# Nanobody substitutions against the FAD assembly factor SdhE

The target is the FAD assembly factor SdhE from Gammaproteobacteria, and the binder is a nanobody; residues are numbered sequentially along each chain.

Target sequence: MDSIKRARLGWRCRRGMRELDVLLMRYMDRDYERADAAEQAAFETLLDFQDPEILDLLTGRLTAQDVRLQDVVERLLSND

Starting nanobody sequence: QVQLQESGGGLVQAGGSLRLSCAASGTTSSINVTGWYRQAPGKERELVASIYSSGTTLYADSVKGRFTISRDNAKNTVYLQMNSLKPEDTAVYYCAVRVRNPRNPFAYDYYWGQGTQVTVSS

Nothing here was measured in a binding experiment: the structures, like every effect on affinity, are computed predictions.

## T56S/T57V

The first candidate changed two neighbouring CDR2 residues of the starting sequence. T56 packed against target F49, while the backbone of T57 hydrogen-bonded with the backbone of target Q65.

Predicted affinity rose, and S56/V57 entered the parent sequence. S56 still packed against F49. V57 kept the backbone hydrogen bond and added side-chain packing on Q65, which may have contributed. The two substitutions were made together, so their effects cannot be separated here.

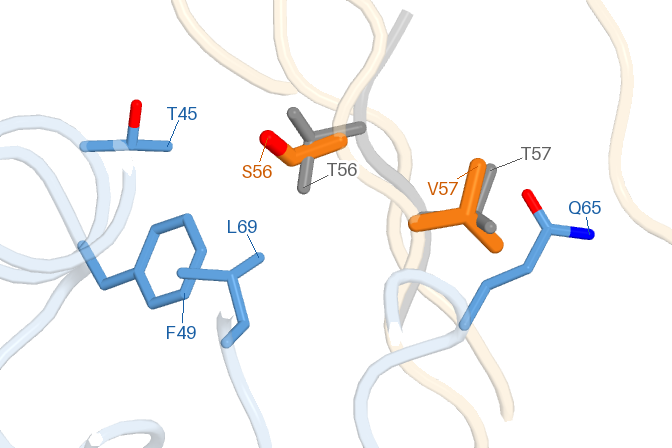
Close-up of T56S/T57V, with the old side chains in gray, the new ones in orange and target residues T45, F49, Q65 and L69 in blue. Here and below, any dashes link polar atoms that lie close in one sampled model; the description keeps to bonds found in a majority of the models.

## V57P

In this candidate, proline replaced V57, the CDR2 residue whose backbone hydrogen-bonded with that of target Q65 and whose side chain packed on the same residue.

The substitution was predicted to weaken binding greatly, and the parent sequence stayed as it was. The model did not place the complex with confidence, so no new contacts can be read. Proline's ring restricts the backbone, probably a poor match for a position that relies on a backbone hydrogen bond.

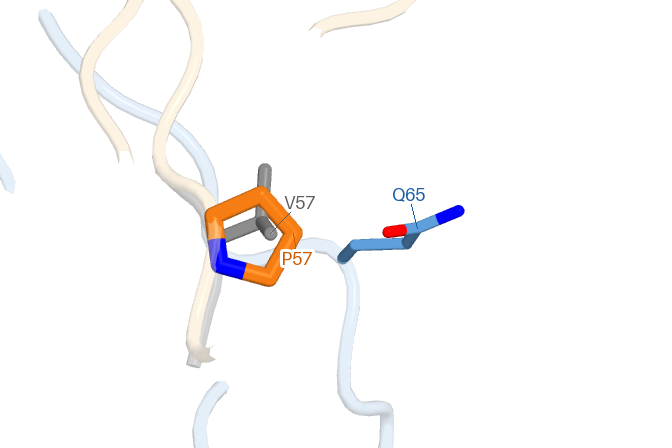
Close-up of V57P beside target residue Q65.

## S56L/V57T

Two CDR2 positions changed together. In the parent sequence, S56 packed on target F49, and V57 both packed on target Q65 and paired with it through a backbone hydrogen bond.

Predicted affinity fell sharply, leaving the parent sequence unchanged. Without a reliable modelled interface, the fate of these contacts is unknown. Leucine is much larger than serine and may not fit at position 56, but the pair does not show which substitution did the harm.

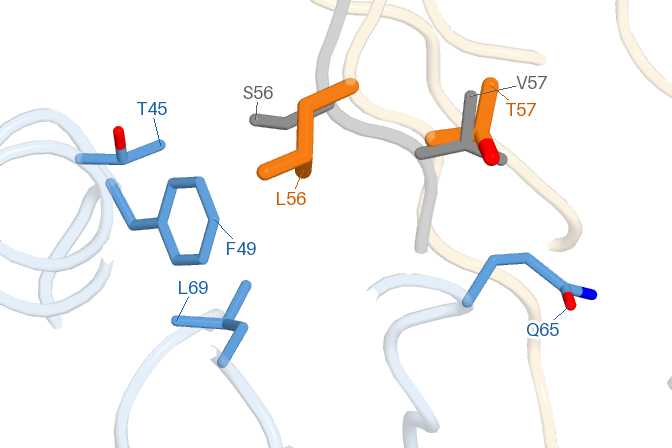
Close-up of S56L/V57T with target residues T45, F49, Q65 and L69.

## S56G/L58Y

This candidate removed the side chain of S56, which packed on target F49, and exchanged L58 for tyrosine. L58, also in CDR2, packed against target F49, E53, L57 and A64.

It was predicted to bind far more weakly, so neither substitution was kept. The computed pose was too uncertain to assign contacts. Tyrosine is bulkier and more polar than leucine, which may suit this largely hydrophobic contact badly, though the loss of the serine side chain could also matter.

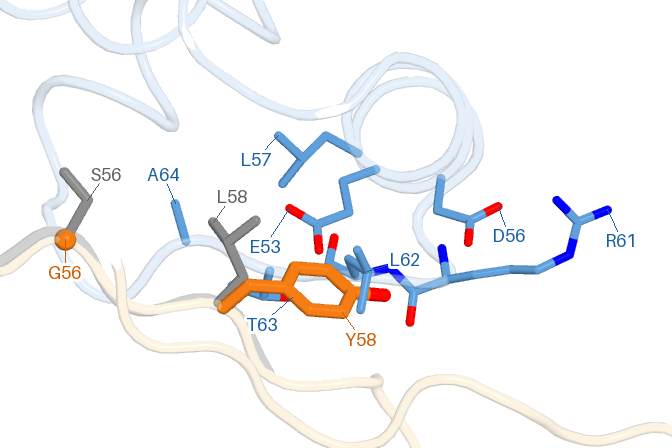
Close-up of S56G/L58Y, laid onto the earlier design's pose, with target residues E53, D56, L57, R61, L62, T63 and A64.

## S50K

Here lysine took the place of S50, a CDR2 residue that hydrogen-bonded to target E53.

A large drop in predicted affinity followed, and S50 remained in the parent sequence. No dependable contacts were modelled for K50. Its positive charge might have been expected to favour the acidic E53; the far longer side chain may simply be too big for a site occupied by serine.

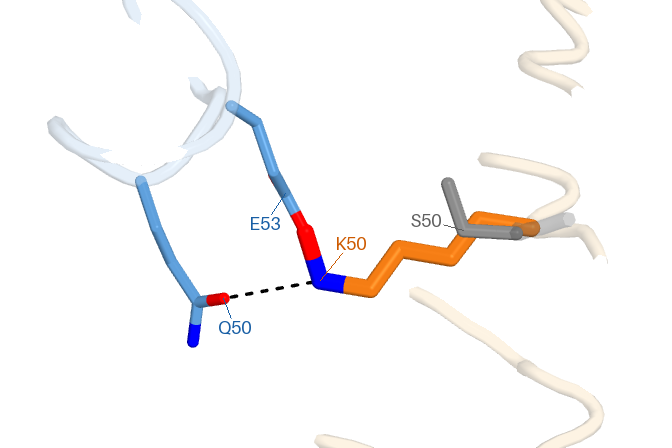
Close-up of S50K with target residues Q50 and E53.

## L58G/Y59N

Both substitutions fell in CDR2. L58 packed on target F49, E53, L57 and A64, and Y59 formed a backbone-to-backbone hydrogen bond with target T63.

The pair was predicted to bind much more weakly and was not carried forward. Its interface could not be modelled confidently. Glycine has no side chain with which to replace leucine's hydrophobic packing, a likely part of the loss, but the contribution of N59 remains unresolved.

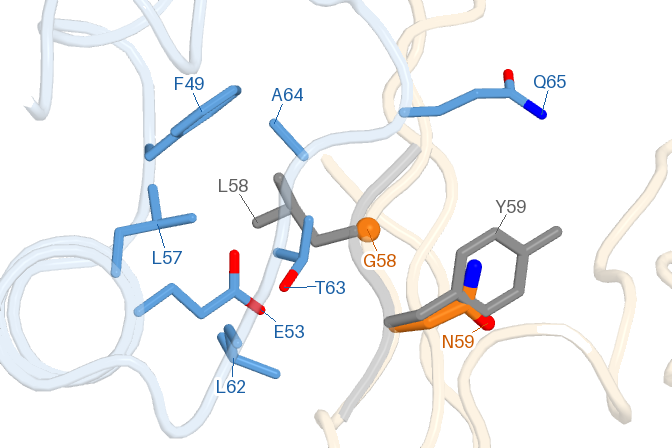
Close-up of L58G/Y59N, laid onto the earlier design's pose, with target residues F49, E53, L57, L62, T63, A64 and Q65.

## Y52R/V57T

Y52, in CDR2, packed on target F49 and E53, and its side chain hydrogen-bonded to E53 and to the backbone of target Q50. It became arginine, while V57, which packed on and backbone-bonded with target Q65, became threonine.

Predicted affinity dropped steeply; the parent sequence was retained. The new arrangement was not resolved with confidence. Arginine lacks tyrosine's aromatic ring, which may have cost packing on F49, although the paired change at position 57 prevents a firm assignment.

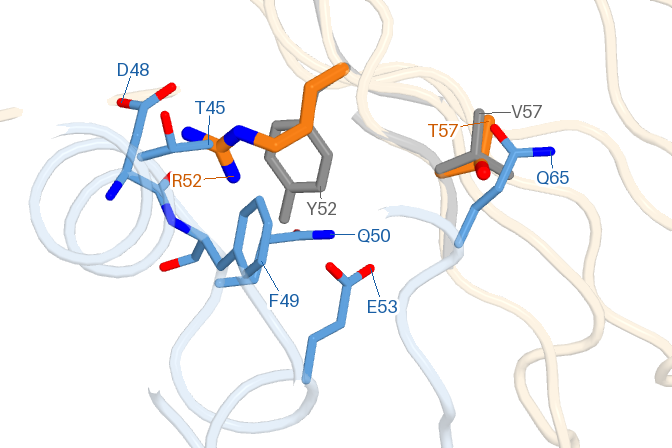
Close-up of Y52R/V57T, laid onto the earlier design's pose, with target residues T45, D48, F49, Q50, E53 and Q65.

## Y52I/R98G

This candidate changed Y52, with its packing on target F49 and E53 and its hydrogen bonds to E53 and the Q50 backbone, together with R98 in CDR3. The side chain of R98 hydrogen-bonded to the backbone of target D48 and packed on target Q50.

Binding was predicted to be far weaker, and both original residues stayed. I52 packed on D48 and F49, but G98 made no lasting contact. Elsewhere, L58 gained packing on target L62 and lost it on E53, while Y108 of the binder packed on Q50. Neither new side chain can form hydrogen bonds, a probable reason for the fall, with the two losses inseparable.

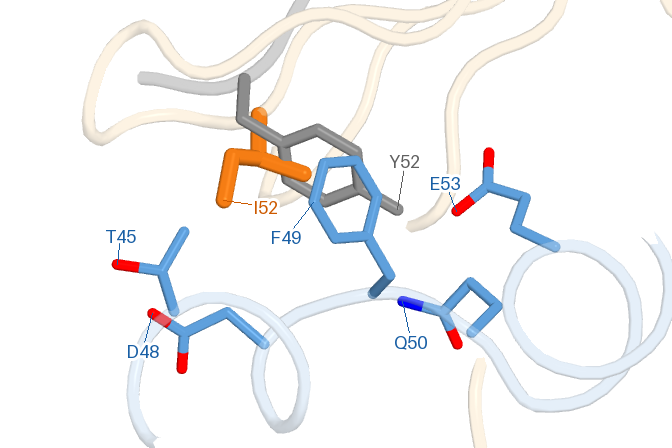
Close-up of Y52I with target residues T45, D48, F49, Q50 and E53.

## Y110H

Histidine replaced Y110, a CDR3 residue with only a marginal contact to target Q50.

This candidate was predicted to bind more tightly, and H110 joined S56 and V57 in the parent sequence. H110 made the same slight contact with Q50. The contacts therefore do not explain the gain.

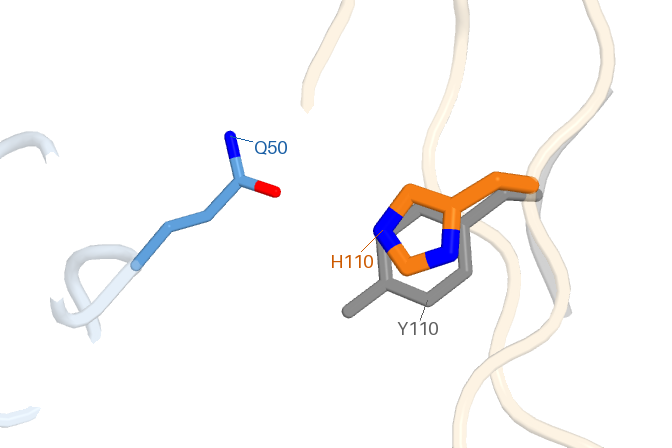
Close-up of Y110H with target residue Q50.

## S50T/R98Y

Substitutions in CDR2 and CDR3 were combined here. S50 hydrogen-bonded to target E53, and R98 reached the backbone of target D48 with a side-chain hydrogen bond while packing on target Q50.

Predicted affinity fell by a large margin, so the parent sequence did not change. The modelled pose was not trustworthy enough to show replacement contacts. Tyrosine removes arginine's positive charge near the acidic D48 and E53, a possible cause, but T50 may have contributed too.

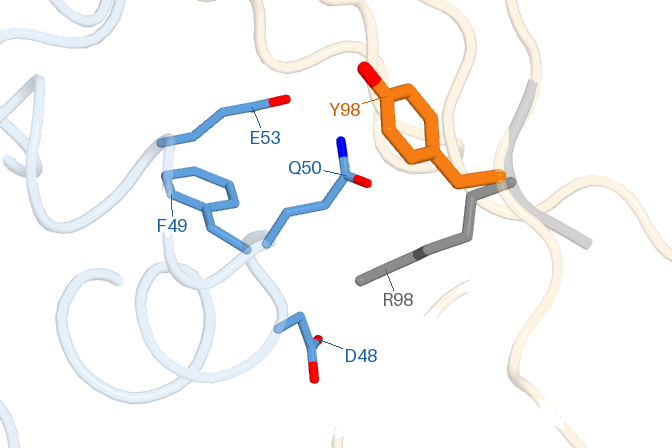
Close-up of R98Y, laid onto the earlier design's pose, with target residues D48, F49, Q50 and E53.

## S56N

At position 56 of CDR2, where serine packed on target F49, this candidate introduced asparagine.

It was predicted to bind much more weakly, and S56 was retained. No contacts could be assigned with confidence. Asparagine is larger than serine and carries a polar amide, which may be poorly accommodated beside the aromatic F49.

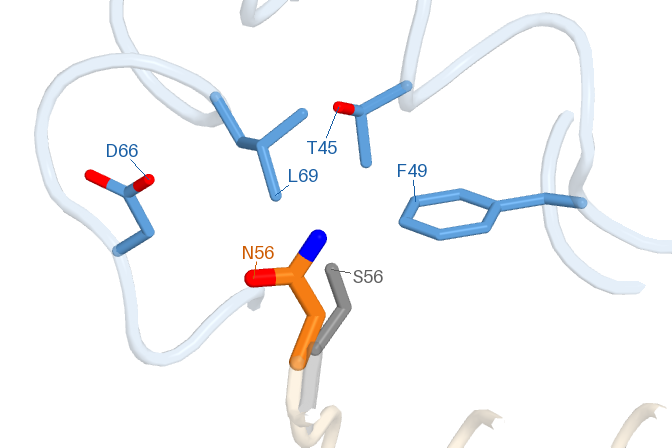
Close-up of S56N, laid onto the earlier design's pose, with target residues T45, F49, D66 and L69.

## S56T

The same CDR2 serine, still packed on target F49, was exchanged for threonine.

Predicted affinity fell, though not as steeply as with asparagine, and the parent sequence kept S56. T56 packed on both T45 and F49 of the target. At the same time, binder residues V33 and V57 lost their packing on target Q50 and Q65, respectively. The extra methyl group may have disturbed the neighbouring fit despite its own added contact.

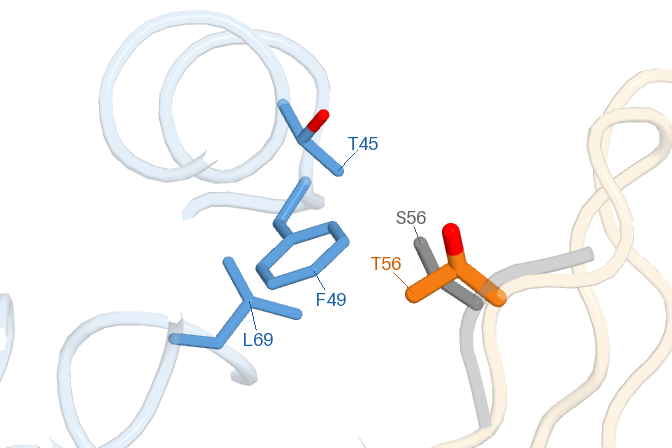
Close-up of S56T with target residues T45, F49 and L69.

## V33T/Y59N

V33, in CDR1, packed on target Q50; Y59, in CDR2, shared a backbone hydrogen bond with target T63. Both were substituted in this candidate.

The pair was predicted to bind more weakly and was set aside. T33 made no steady contact with the target, whereas N59 preserved the backbone bond to T63. Two hydrogen bonds disappeared elsewhere: S50 to E53, and Y52 to the backbone of Q50. Threonine is more polar than valine and may pack less well on Q50, but the result belongs to the pair.

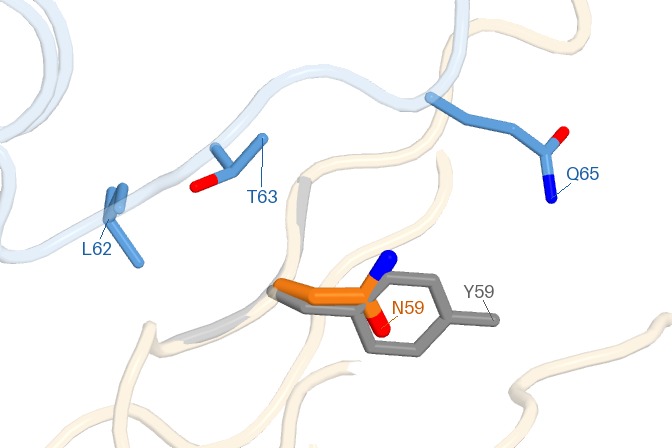
Close-up of Y59N with target residues L62, T63 and Q65.

## S50K, second test

Lysine was placed at position 50 again, now in the parent sequence containing H110. S50 still hydrogen-bonded to target E53.

As before, predicted affinity fell greatly, and serine stayed. The pose was again too uncertain to reveal what K50 touched. The repeat supports the view that this site disfavors a long side chain, even a positively charged one near E53.

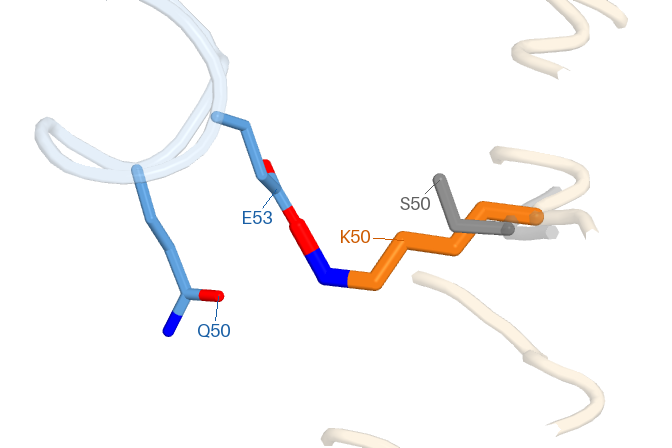
Close-up of the second S50K candidate with target residues Q50 and E53.

## H110D

This candidate changed H110 in CDR3, which made only slight contact with target Q50, to aspartate.

Binding was predicted to weaken severely, and H110 was kept. D110 had no steady target contact. Losses also appeared at other binder residues: V33 no longer packed on Q50, S50 lost its hydrogen bond to E53, and R98 lost its bond to the D48 backbone. A negative charge near the target's acidic D48 and E53 is a plausible source of repulsion.

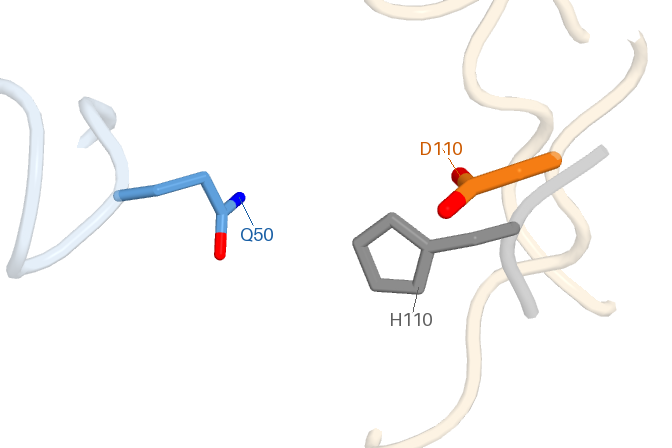
Close-up of H110D with target residue Q50.

## L58V

L58 alone was changed, to valine. In the parent sequence this CDR2 leucine packed on target F49, E53, L57, L62 and A64.

A steep fall in predicted affinity left L58 in place. The model gave no reliable contacts for V58. Valine is also hydrophobic but shorter, so it probably fills this site less completely.

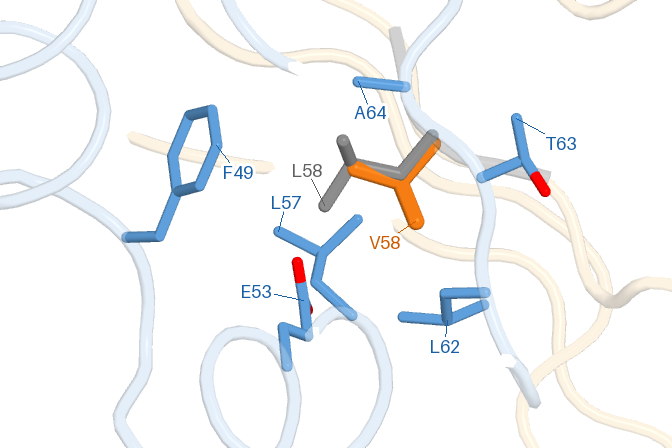
Close-up of L58V, laid onto the earlier design's pose, with target residues F49, E53, L57, L62, T63 and A64.

## Y59I

Isoleucine replaced Y59, whose recorded contact was a backbone-to-backbone hydrogen bond with target T63.

Predicted affinity rose, and I59 was carried forward with S56, V57 and H110. The bond to T63 survived, and binder D61 gained packing on target R61. I59 showed no side-chain contact of its own, so the reason for the gain remains unclear.

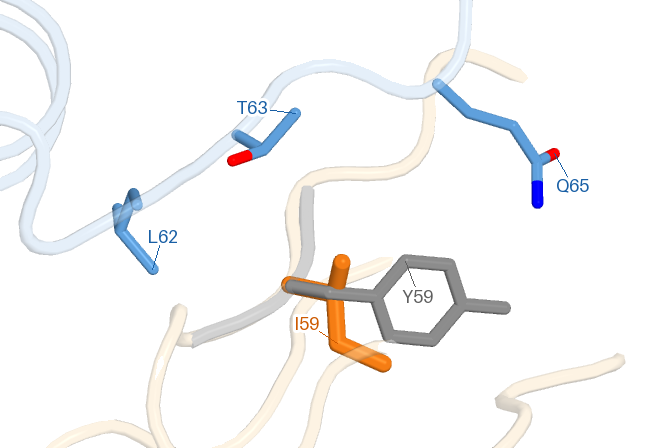
Close-up of Y59I with target residues L62, T63 and Q65.

## S50G/F106Y

The last candidate removed the side chain of S50, which hydrogen-bonded to target E53, and changed F106 in CDR3, which packed on target W11, to tyrosine.

It was predicted to bind far more weakly, and the parent sequence stood. G50 made no steady contact, while Y106 still packed on W11. R98 gained a salt bridge with E53, and Y108 packed on Q50. Against this, L47 and Y52 lost packing on E53, and Y52 lost its hydrogen bond to the Q50 backbone. Glycine cannot replace serine's side-chain hydrogen bond, a likely contributor, though F106Y was not tested alone.

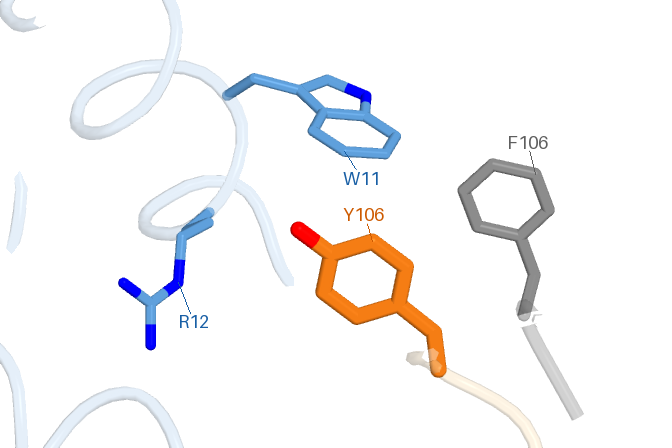
Close-up of F106Y with target residues W11 and R12.

## Final sequence

The best sequence carries T56S, T57V, Y59I and Y110H, and is predicted to bind much more tightly than the starting nanobody.

Final nanobody sequence: QVQLQESGGGLVQAGGSLRLSCAASGTTSSINVTGWYRQAPGKERELVASIYSSGSVLIADSVKGRFTISRDNAKNTVYLQMNSLKPEDTAVYYCAVRVRNPRNPFAYDHYWGQGTQVTVSS

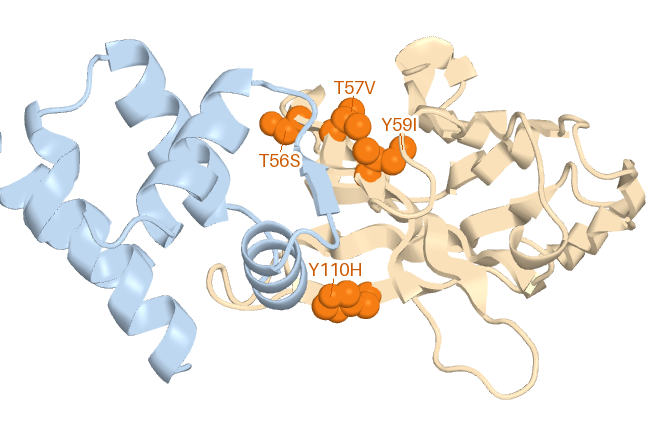
The whole final complex, with the target in pale blue, the binder in pale orange and the side chains that differ from the start shown as orange spheres.

## What this target wants from a binder

The predictions favor a CDR2-centred interface, supported by CDR3 and nearby framework residues. Position 58 needs leucine: it packs among target F49, E53, L57, L62 and A64, and even valine was costly. Position 56 favors a small serine against F49. Threonine was worse and asparagine much worse; glycine and leucine also failed, but only in combinations.

At position 50, serine's hydrogen bond to E53 is best preserved. Lysine failed twice, while threonine and glycine were tested only alongside other changes. Y52 combines aromatic packing on F49 with hydrogen bonds to E53 and the Q50 backbone. R98 supplies a further bond to the D48 backbone. Keeping both is the cautious choice, since their replacements were never isolated.

The backbone bonds to Q65 and T63 also deserve protection. Proline at 57 should be avoided; valine is favored there, though its benefit over threonine was not isolated. Isoleucine suits position 59 better than tyrosine, for reasons the contacts do not settle. At position 110, histidine is preferred to tyrosine, and aspartate is best avoided near the acidic D48 and E53. F106 offers aromatic packing on W11, and tyrosine kept that contact, but its separate effect on affinity is unknown.